The target, a methyltransferase type 12 domain-containing protein from Bacillota: MKRQYVRFAEVYDKWMQNIDYTEWWQYLATTFSLYKGMRVLEVGCGTGSLTEHMLKAGLSVVASDNSIEMLTQAEAKLRGYSQCSLLRLDLRRLPPDLGKFDAVVAACDVVNYLRSIGELTLFLNGARQLLTDNGVLLFDVHGPGHITGWLNSPYYNRVGENSCYMLNVTMSKARITQHLTGFVRGANNSWTRFEEIHRQTFFEVNSLLKILHESGFRQNEAYEFGTQDKPDSNTLRIQIAAR

The starting binder, a nanobody numbered sequentially along its chain: QVQLVESGGGLVQAGGSLRLSCAASGNIKNINSVGWYRQTPGSQRELVATIDGSFDSSAGNTNYVDSVKGRFTISGDNAKNTVYLQMSSLKPEDTAVYYCNLELQSRSGGYERLYWGQGTQVTVSS

Here is the predicted structure of the unmutated complex.
């Protein structure tokens, strides 16, 4: 999971401006009954945009990420909330001394950064141990429609006033490689070039559901993200809820 | 329960020196890292210097961002739970809010708790 994330963190919120975290939160909260007073472990919190929505809604959040650079930005955003704590944490090694949670949330394809079924299994087993009996695991993954989209259009560019980037996506079987080359304007009208390589794994939904069952989750649902409809071959993002 | 309080900031002329202090209070056990970050308006917080494993720089590795090497020295005092940043040969680009950071490793070793101070302003005039 090590990236050139110092530069990625510097532009993260600008690039994520196409994500409506208000709608993301509203979907999770209403569909899966997340309410004031619940205790949440968030894994892969990034700069804390979804975290802030949970805190505003009255949840207590233990927000975690493996990147100190992301957590540095999350702290700046979240420092006014006393019901938030920040941890540096590897989602493959969720130790039981974290406590018990009403929900474990891994939003925005965090689970796709796991490299194998083995790492996925470690995460799912750890999450089960950290949930109360009635607790829910919520995560999303890429759907087959996203894979098809990348195969059809593997290049994406964005040019802004103070930043630009080029994204090239390649795929081999289940492995997705996203090569990001970017430029950020600094002082004196100079530009700093950066590169990031993001490696993700596509997990087929039926395989996910099988492993969830083997990990002790007795009630497992997969939806097209943003709905309660079953996913299909055109689905871009799949929301998982596991109990 | 852990609190960090920075002090020692202020206005100084280019070429001058300042010493920042950060006192930690509360239950301080299992230090993973302690150090300093800085932030200018409109920019993200960046690393300045850290000490691995303790407040005492003689007991652990120190790390510095390249732009401050040779000018800044991180040190500390385990008995006082205090970390310092000695800043010399200050330049206008060192102007920022400086934040103290403490990482405490869990008893299991499975995660780190992160704590931050409120910051102290350093202003370097040309």
């Amino acid at each position: 999971m090590k990236r050139q994330y110092v530069r990625f963190a510097e532009v993260y919120d600008k690039w994520m401006q196409n994500i409506d975290y208000t709608e993301w939160w509203q979907y999770l909260a209403t569909t899966f009954s997340l309410y004031k007073g619940m205790r949440v472990l968030e894994v892969g919190c990034g700069t804390g945009s979804l975290t802030e929505h949970m805190l505003k809604a009255g949840l207590s959040v233990v927000a975690s990420d493996n990147s100190i650079e992301m957590l540095t930005q999350a702290e700046a955003k979240l420092r006014g909330y006393s019901q938030c704590s920040l941890l540096r944490l590897d989602l493959r090694r969720l130790p039981p001394d974290l406590g018990k949670f009403d929900a474990v949330v891994a939003a925005c394809d965090v689970v796709n950064y796991l490299r194998s079924i083995g790492e996925l299994t470690l995460f799912l087993n750890g999450a089960r141990q950290l949930l109360t009996d009635n607790g829910v695991l919520l995560f999303d993954v890429h759907g087959p429609g996203h894979i098809t989209g990348w195969l059809n259009s593997p290049y994406y560019n964005r040019v802004g006033e103070n930043s630009c980037y080029m994204l090239n996506v390649t795929m081999s079987k289940a492995r997705i490689t996203q090569h990001l080359t970017g430029f950020v304007r600094g002082a004196n009208n100079s530009w700093t070039r950066f590169e990031e390589i993001h490696r993700q794994t596509f997990f087929e939904v039926n395989s996910l559901l099988k492993i969830l069952h083997e990990s002790g989750f007795r009630q497992n649902e997969a939806y097209e993200f943003g709905t309660q409809d079953k996913p299909d071959s055109n689905t871009l993002r799949i929301q998982i809820a596991a109990r | 329960q852990v609190q960090l309080v920075e002090s020692g900031g202020g206005l100084v002329q280019a070429g001058g020196s300042l010493r920042l202090s950060c006192a930690a209070s509360g239950n301080i056990k299992n230090i993973n890292s302690v150090g300093w970050y800085r932030q200018t308006p409109g920019s993200q917080r960046e690393l300045v210097a850290t000490i691995d494993g303790s407040f005492d720089s003689s007991a652990g590795n120190t790390n510095y961002v390249d732009s401050v090497k040779g000018r800044f020295t991180i040190s500390g005092d385990n008995a006082k739970n205090t970390v310092y940043l000695q800043m010399s040969s200050l330049k206008p680009e060192d102007t920022a809010v400086y934040y103290c950071n403490l990482e405490l490793q869990s008893r299991s070793g499975g995660y780190e708790r992160l704590y931050w101070g409120q910051g102290t302003q350093v202003t370097v005039s040309s």

The site had a helical side, including target I68, L71, T72, E75 and R79, and an adjoining strand, L86 to R88, which led into a loop bearing P95, D97 and L98. The nanobody's framework lay against the helical side, while its CDR3 loop paired with the strand and reached the target loop. All structures and outcomes described here were computed and remain unverified by experiment.

The first trial was G110L, at a CDR3 glycine that only grazed target L89, R93 and P95. The variant was predicted to bind better and became the working design. The leucine rested against target R93 and P95, probably supplying nonpolar contact that glycine, with no side chain, could not make.

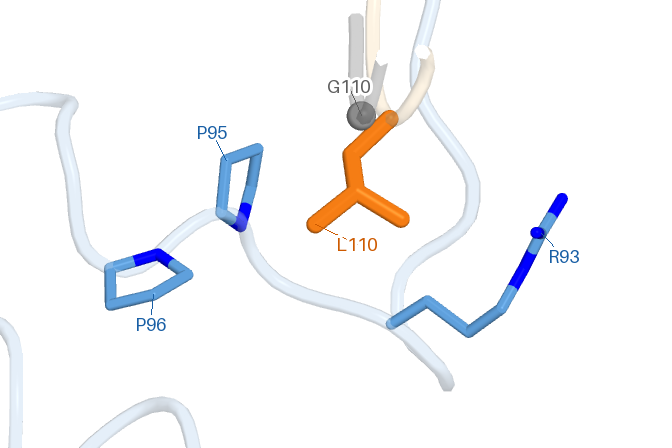
G110L beside target R93, P95 and P96, with the old residue in gray, the new one in orange and the target's residues in blue. Only one of the repeated predictions is pictured each time, with dashes for its possible hydrogen bonds; only those that persist from model to model count as bonds in the text.

The second trial was Y111N+L114I. Binder Y111 lay against target L87, L89, P95 and L98, while binder L114 touched I68 and L71 and made a backbone hydrogen bond with L86. Predicted affinity decreased sharply, and the pair was dropped. No reliable binding pose emerged. Small, polar asparagine may have left the hydrophobic patch uncovered, though the isoleucine could have contributed to the loss.

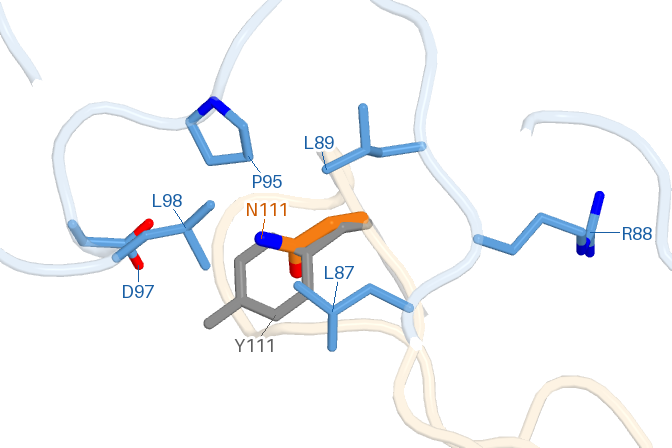
Y111N laid onto the earlier pose, with target L87, L89, P95 and L98.

Next came R113V, replacing a CDR3 arginine that leaned on target L87. It ranked lower and was not kept. Valine still touched L87, so the contacts did not explain the decline.

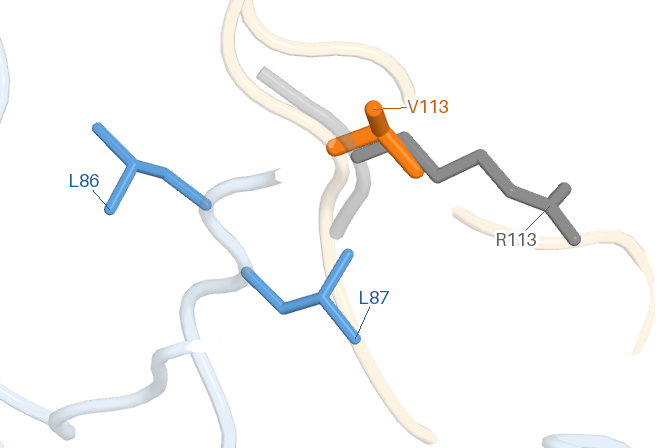
R113V beside target L86 and L87.

The fourth trial, E103P+R113L, changed the same arginine along with a CDR3 glutamate that formed a salt bridge with target R88. This variant underperformed badly in silico and was discarded. It could not be placed on the target with confidence. Proline restricts the backbone and lacks an amide hydrogen, so it may have distorted the base of CDR3, but its effect was not separated from the leucine's.

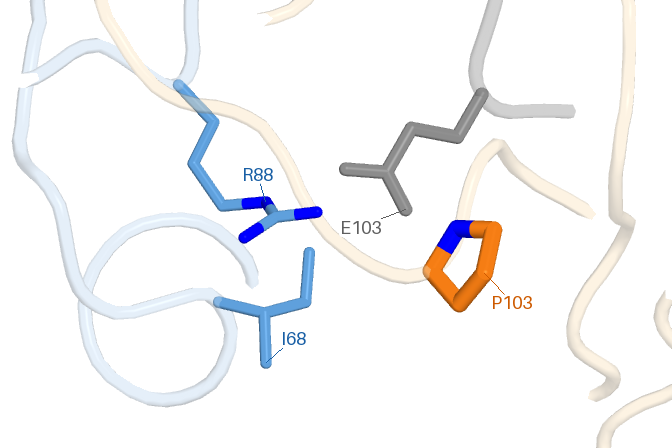
E103P laid onto the earlier pose, with target I68 and R88.

Y111F+L114V altered the tyrosine on the target's leucine and proline patch and the leucine beside target I68 and L71. The pair was predicted to bind far worse, leaving the working design unchanged. The pose was uncertain. Phenylalanine kept the ring but lost the hydroxyl, and valine shortened the reach toward the helix, so either swap might have been responsible.

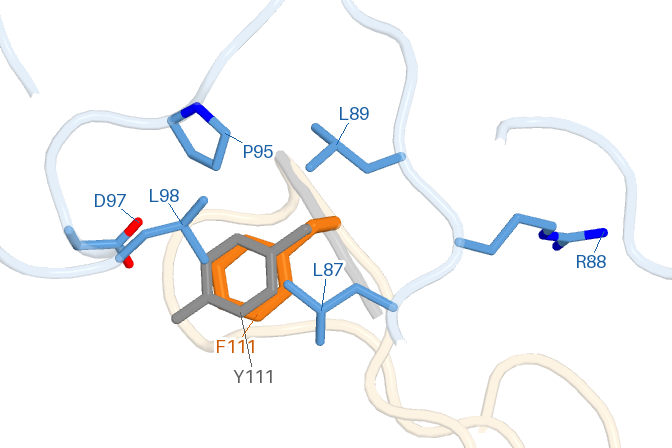
Y111F among target L87, L89, P95 and L98.

The sixth trial was E112Y+R113F. Binder E112 held target R88 through both a salt bridge and a backbone hydrogen bond, and binder R113 touched L87. The ranking was essentially unchanged, and the swaps were not adopted. Tyrosine preserved the backbone bond and lay along R88, while phenylalanine maintained the contact with L87. The salt bridge thus seemed dispensable in this combination, perhaps because aromatic contact compensated for it.

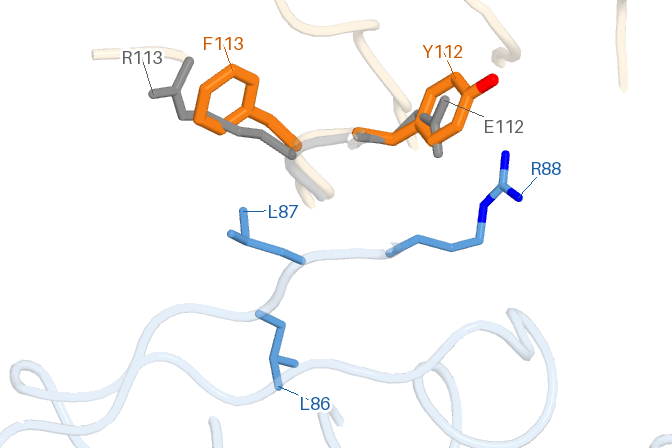
E112Y+R113F along target L86, L87 and R88.

Y111M was a single swap of the tyrosine that covered target L87, L89, P95 and L98. Predicted affinity decreased steeply, and the tyrosine stayed. With no dependable pose for the variant, the result suggested that hydrophobic character alone was insufficient here. Flexible methionine offers neither the flat, rigid ring of tyrosine nor its hydroxyl.

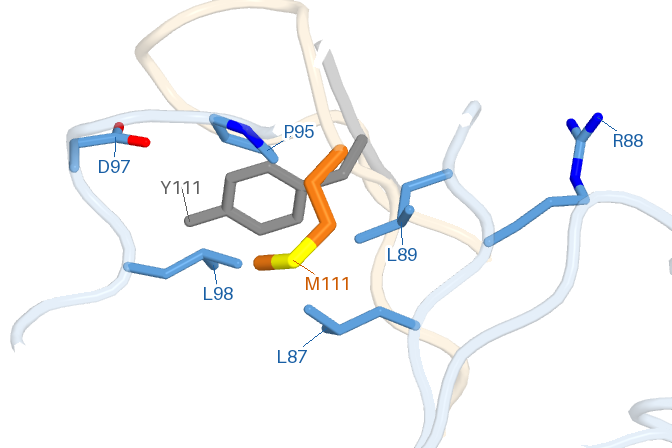
Y111M laid onto the earlier pose, with target L87, L89, P95 and L98.

The eighth trial, R113I, exchanged the arginine resting on target L87. The variant was predicted to bind worse and was set aside. Isoleucine retained that contact, as valine had, and again the interface offered no clear explanation.

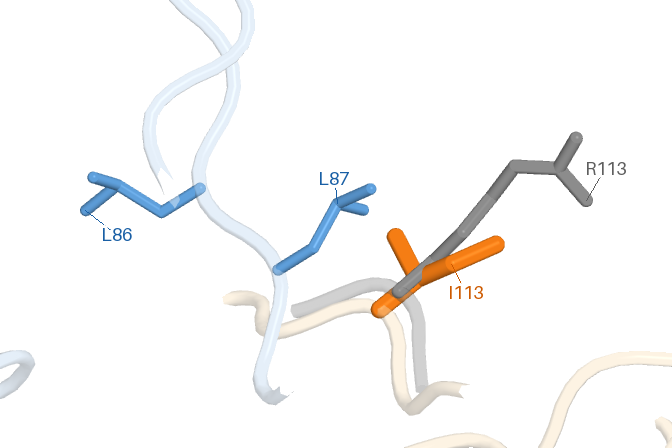
R113I beside target L86 and L87.

N32Y+E103M changed two neighbors of target R88: a CDR1 asparagine that just brushed it and the glutamate that formed a salt bridge with it. The pair outperformed the working design in silico and took its place. Binder Y32 lay against R88 and hydrogen-bonded to it, while M103 touched both I68 and R88. Binder L114 exchanged its contact with target I68 for one with L87. Broader coverage of the arginine and the nearby isoleucine plausibly outweighed the lost salt bridge, although neither swap was tested alone.

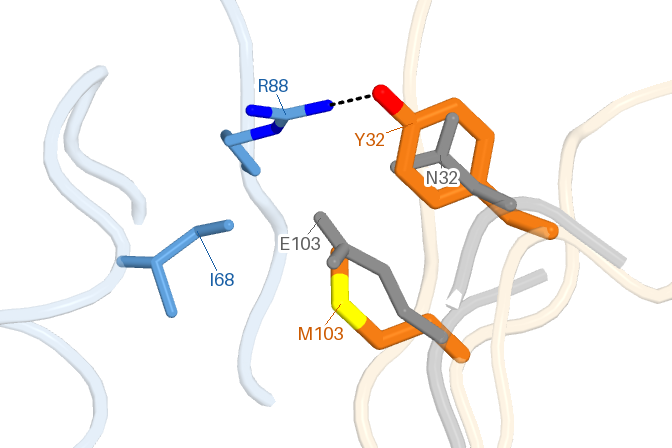
N32Y+E103M around target I68 and R88.

The tenth trial was Y111K+L114N. The tyrosine still sat on the target's hydrophobic patch, and the leucine now touched target L71 and L87 while keeping its backbone bond to L86. The variant ranked far lower and was rejected. It had no convincing pose, probably because charged and polar groups were poor partners for these largely nonpolar surfaces.

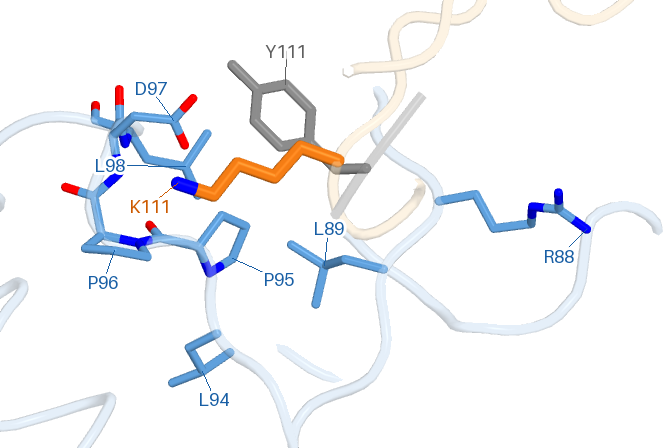
Y111K laid onto the earlier pose, with target L89, P95, D97 and L98.

Y111H+L114V replaced the same two residues, with the same contacts at stake. A large decrease in predicted affinity followed, so neither swap was carried forward. The binder's position was again unresolved. Histidine's smaller, more polar ring and valine's shorter side chain may each have covered too little of the target.

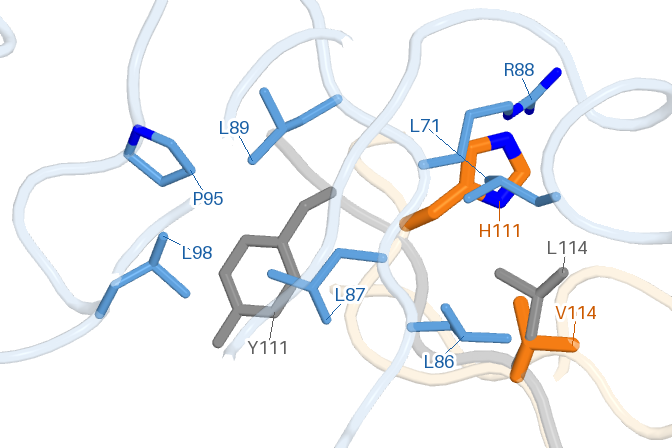
Y111H+L114V laid onto the earlier pose, with target L71, L87, L89, P95 and L98.

The twelfth trial, S106G+R113V, combined a swap at a CDR3 serine that had no persistent target contact with one at the arginine on target L87. This variant ranked higher and became the working design. Valine kept the L87 contact, and glycine came only lightly against target D97. However, binder S108 and Y111 made hydrogen bonds to D97 that the preceding design lacked. Glycine's backbone freedom may have let CDR3 settle against the aspartate. R113V alone had ranked lower on an earlier design, which pointed toward the glycine or the changed context without isolating either.

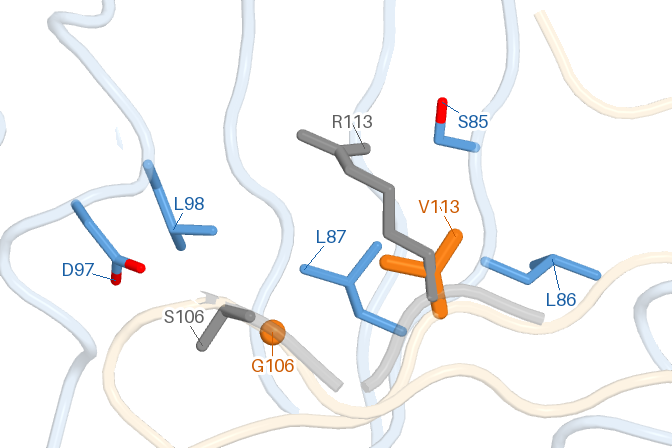
S106G+R113V with target L86, L87, D97 and L98.

Y32K+Y111E removed the tyrosine bonded to target R88 and the tyrosine that now touched L87, P95 and L98 and bonded to D97. The variant was predicted to bind much worse and was not retained. The nanobody adopted a different pose, in which K32 had no lasting contact and E111 met target H146 and L236 and formed a salt bridge with R237. Like charges probably disfavored the original site, where lysine would have faced R88 and glutamate would have faced D97.

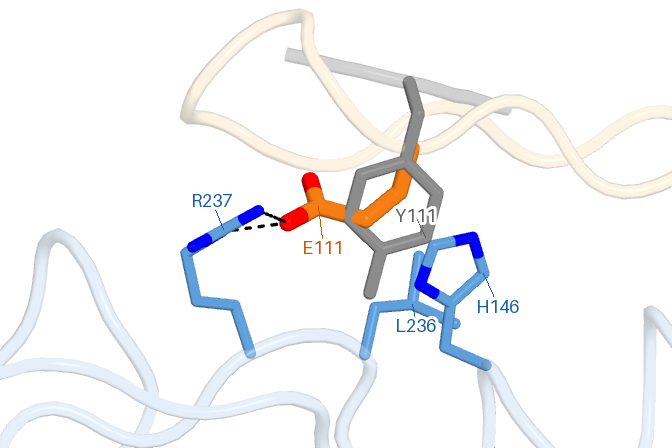
Y111E beside target H146, L236 and R237, with the old binder laid onto the new pose.

The fourteenth trial was M103W+L110V, at the methionine touching target I68 and the leucine touching target P95. It underperformed by a wide margin in silico, and the working design stood. Tryptophan still met I68, valine touched R93 and P95, and binder R107 gained contact with D97. Elsewhere, binder E112 lost its salt bridge with R88, and binder L114 no longer nestled against L86. The bulky tryptophan may have disturbed the fit along the strand, but the valine's share was unknown.

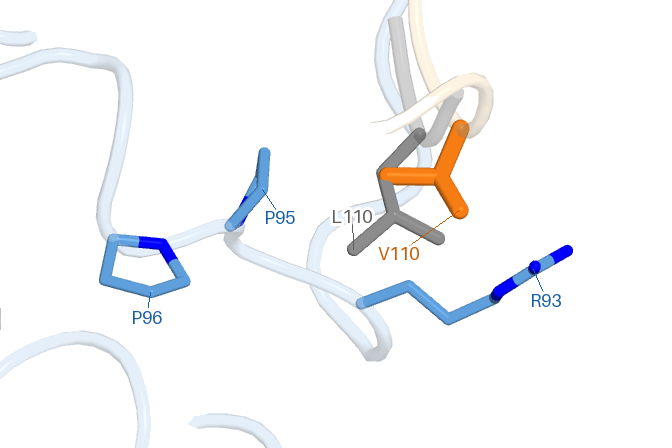
L110V beside target R93, P95 and P96.

The best design overall was therefore the one from the twelfth trial, carrying N32Y+E103M+S106G+G110L+R113V. It was predicted to bind far better than the starting nanobody, with a confidently modelled interface.

Its sequence: QVQLVESGGGLVQAGGSLRLSCAASGNIKNIYSVGWYRQTPGSQRELVATIDGSFDSSAGNTNYVDSVKGRFTISGDNAKNTVYLQMSSLKPEDTAVYYCNLMLQGRSGLYEVLYWGQGTQVTVSS

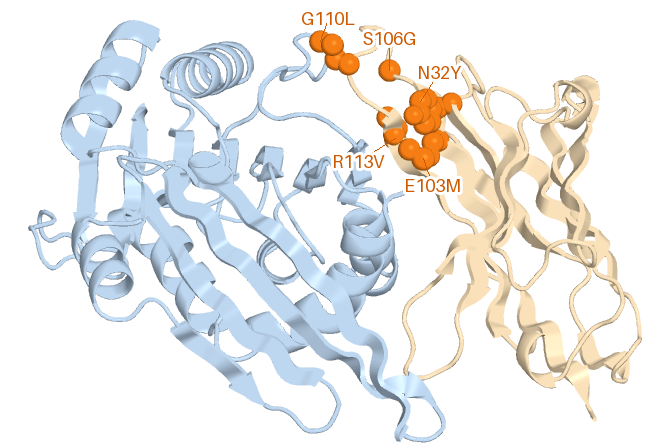
The whole final complex, with the target in pale blue, the binder in pale orange and the side chains that differ from the start as orange spheres.

The predictions favored a binder whose CDR3 paired with the target strand, through backbone bonds from positions 112 and 114 to target R88 and L86, and covered the nonpolar surface on either side. The clearest preference was for tyrosine at binder 111, with its ring on target L87, P95 and L98 and a hydrogen bond to D97. Leucine suited binder 110, against target P95. It also remained at 114, against target L71, L86 and L87, although that position was never changed alone. Tyrosine at 32 and methionine at 103 were favored together for target R88 and I68, as were glycine at 106 and valine at 113, with binder S108 bonding to D97. Position 112 accepted glutamate or, alongside F113, tyrosine. The framework contacts went untested: binder Y37, R45 and W116 lay on target T72, R45 paired with E75, Q44 met E10 and Q73, and Y99, G117 and Q118 engaged R79.

The predictions argued against replacing Y111, against shorter, beta-branched or polar residues at 114 in the pairs tried, and against charges matching target R88 or D97. Proline or tryptophan at 103 appeared only in pairs that ranked far lower, and valine or isoleucine at 113 ranked lower when introduced alone.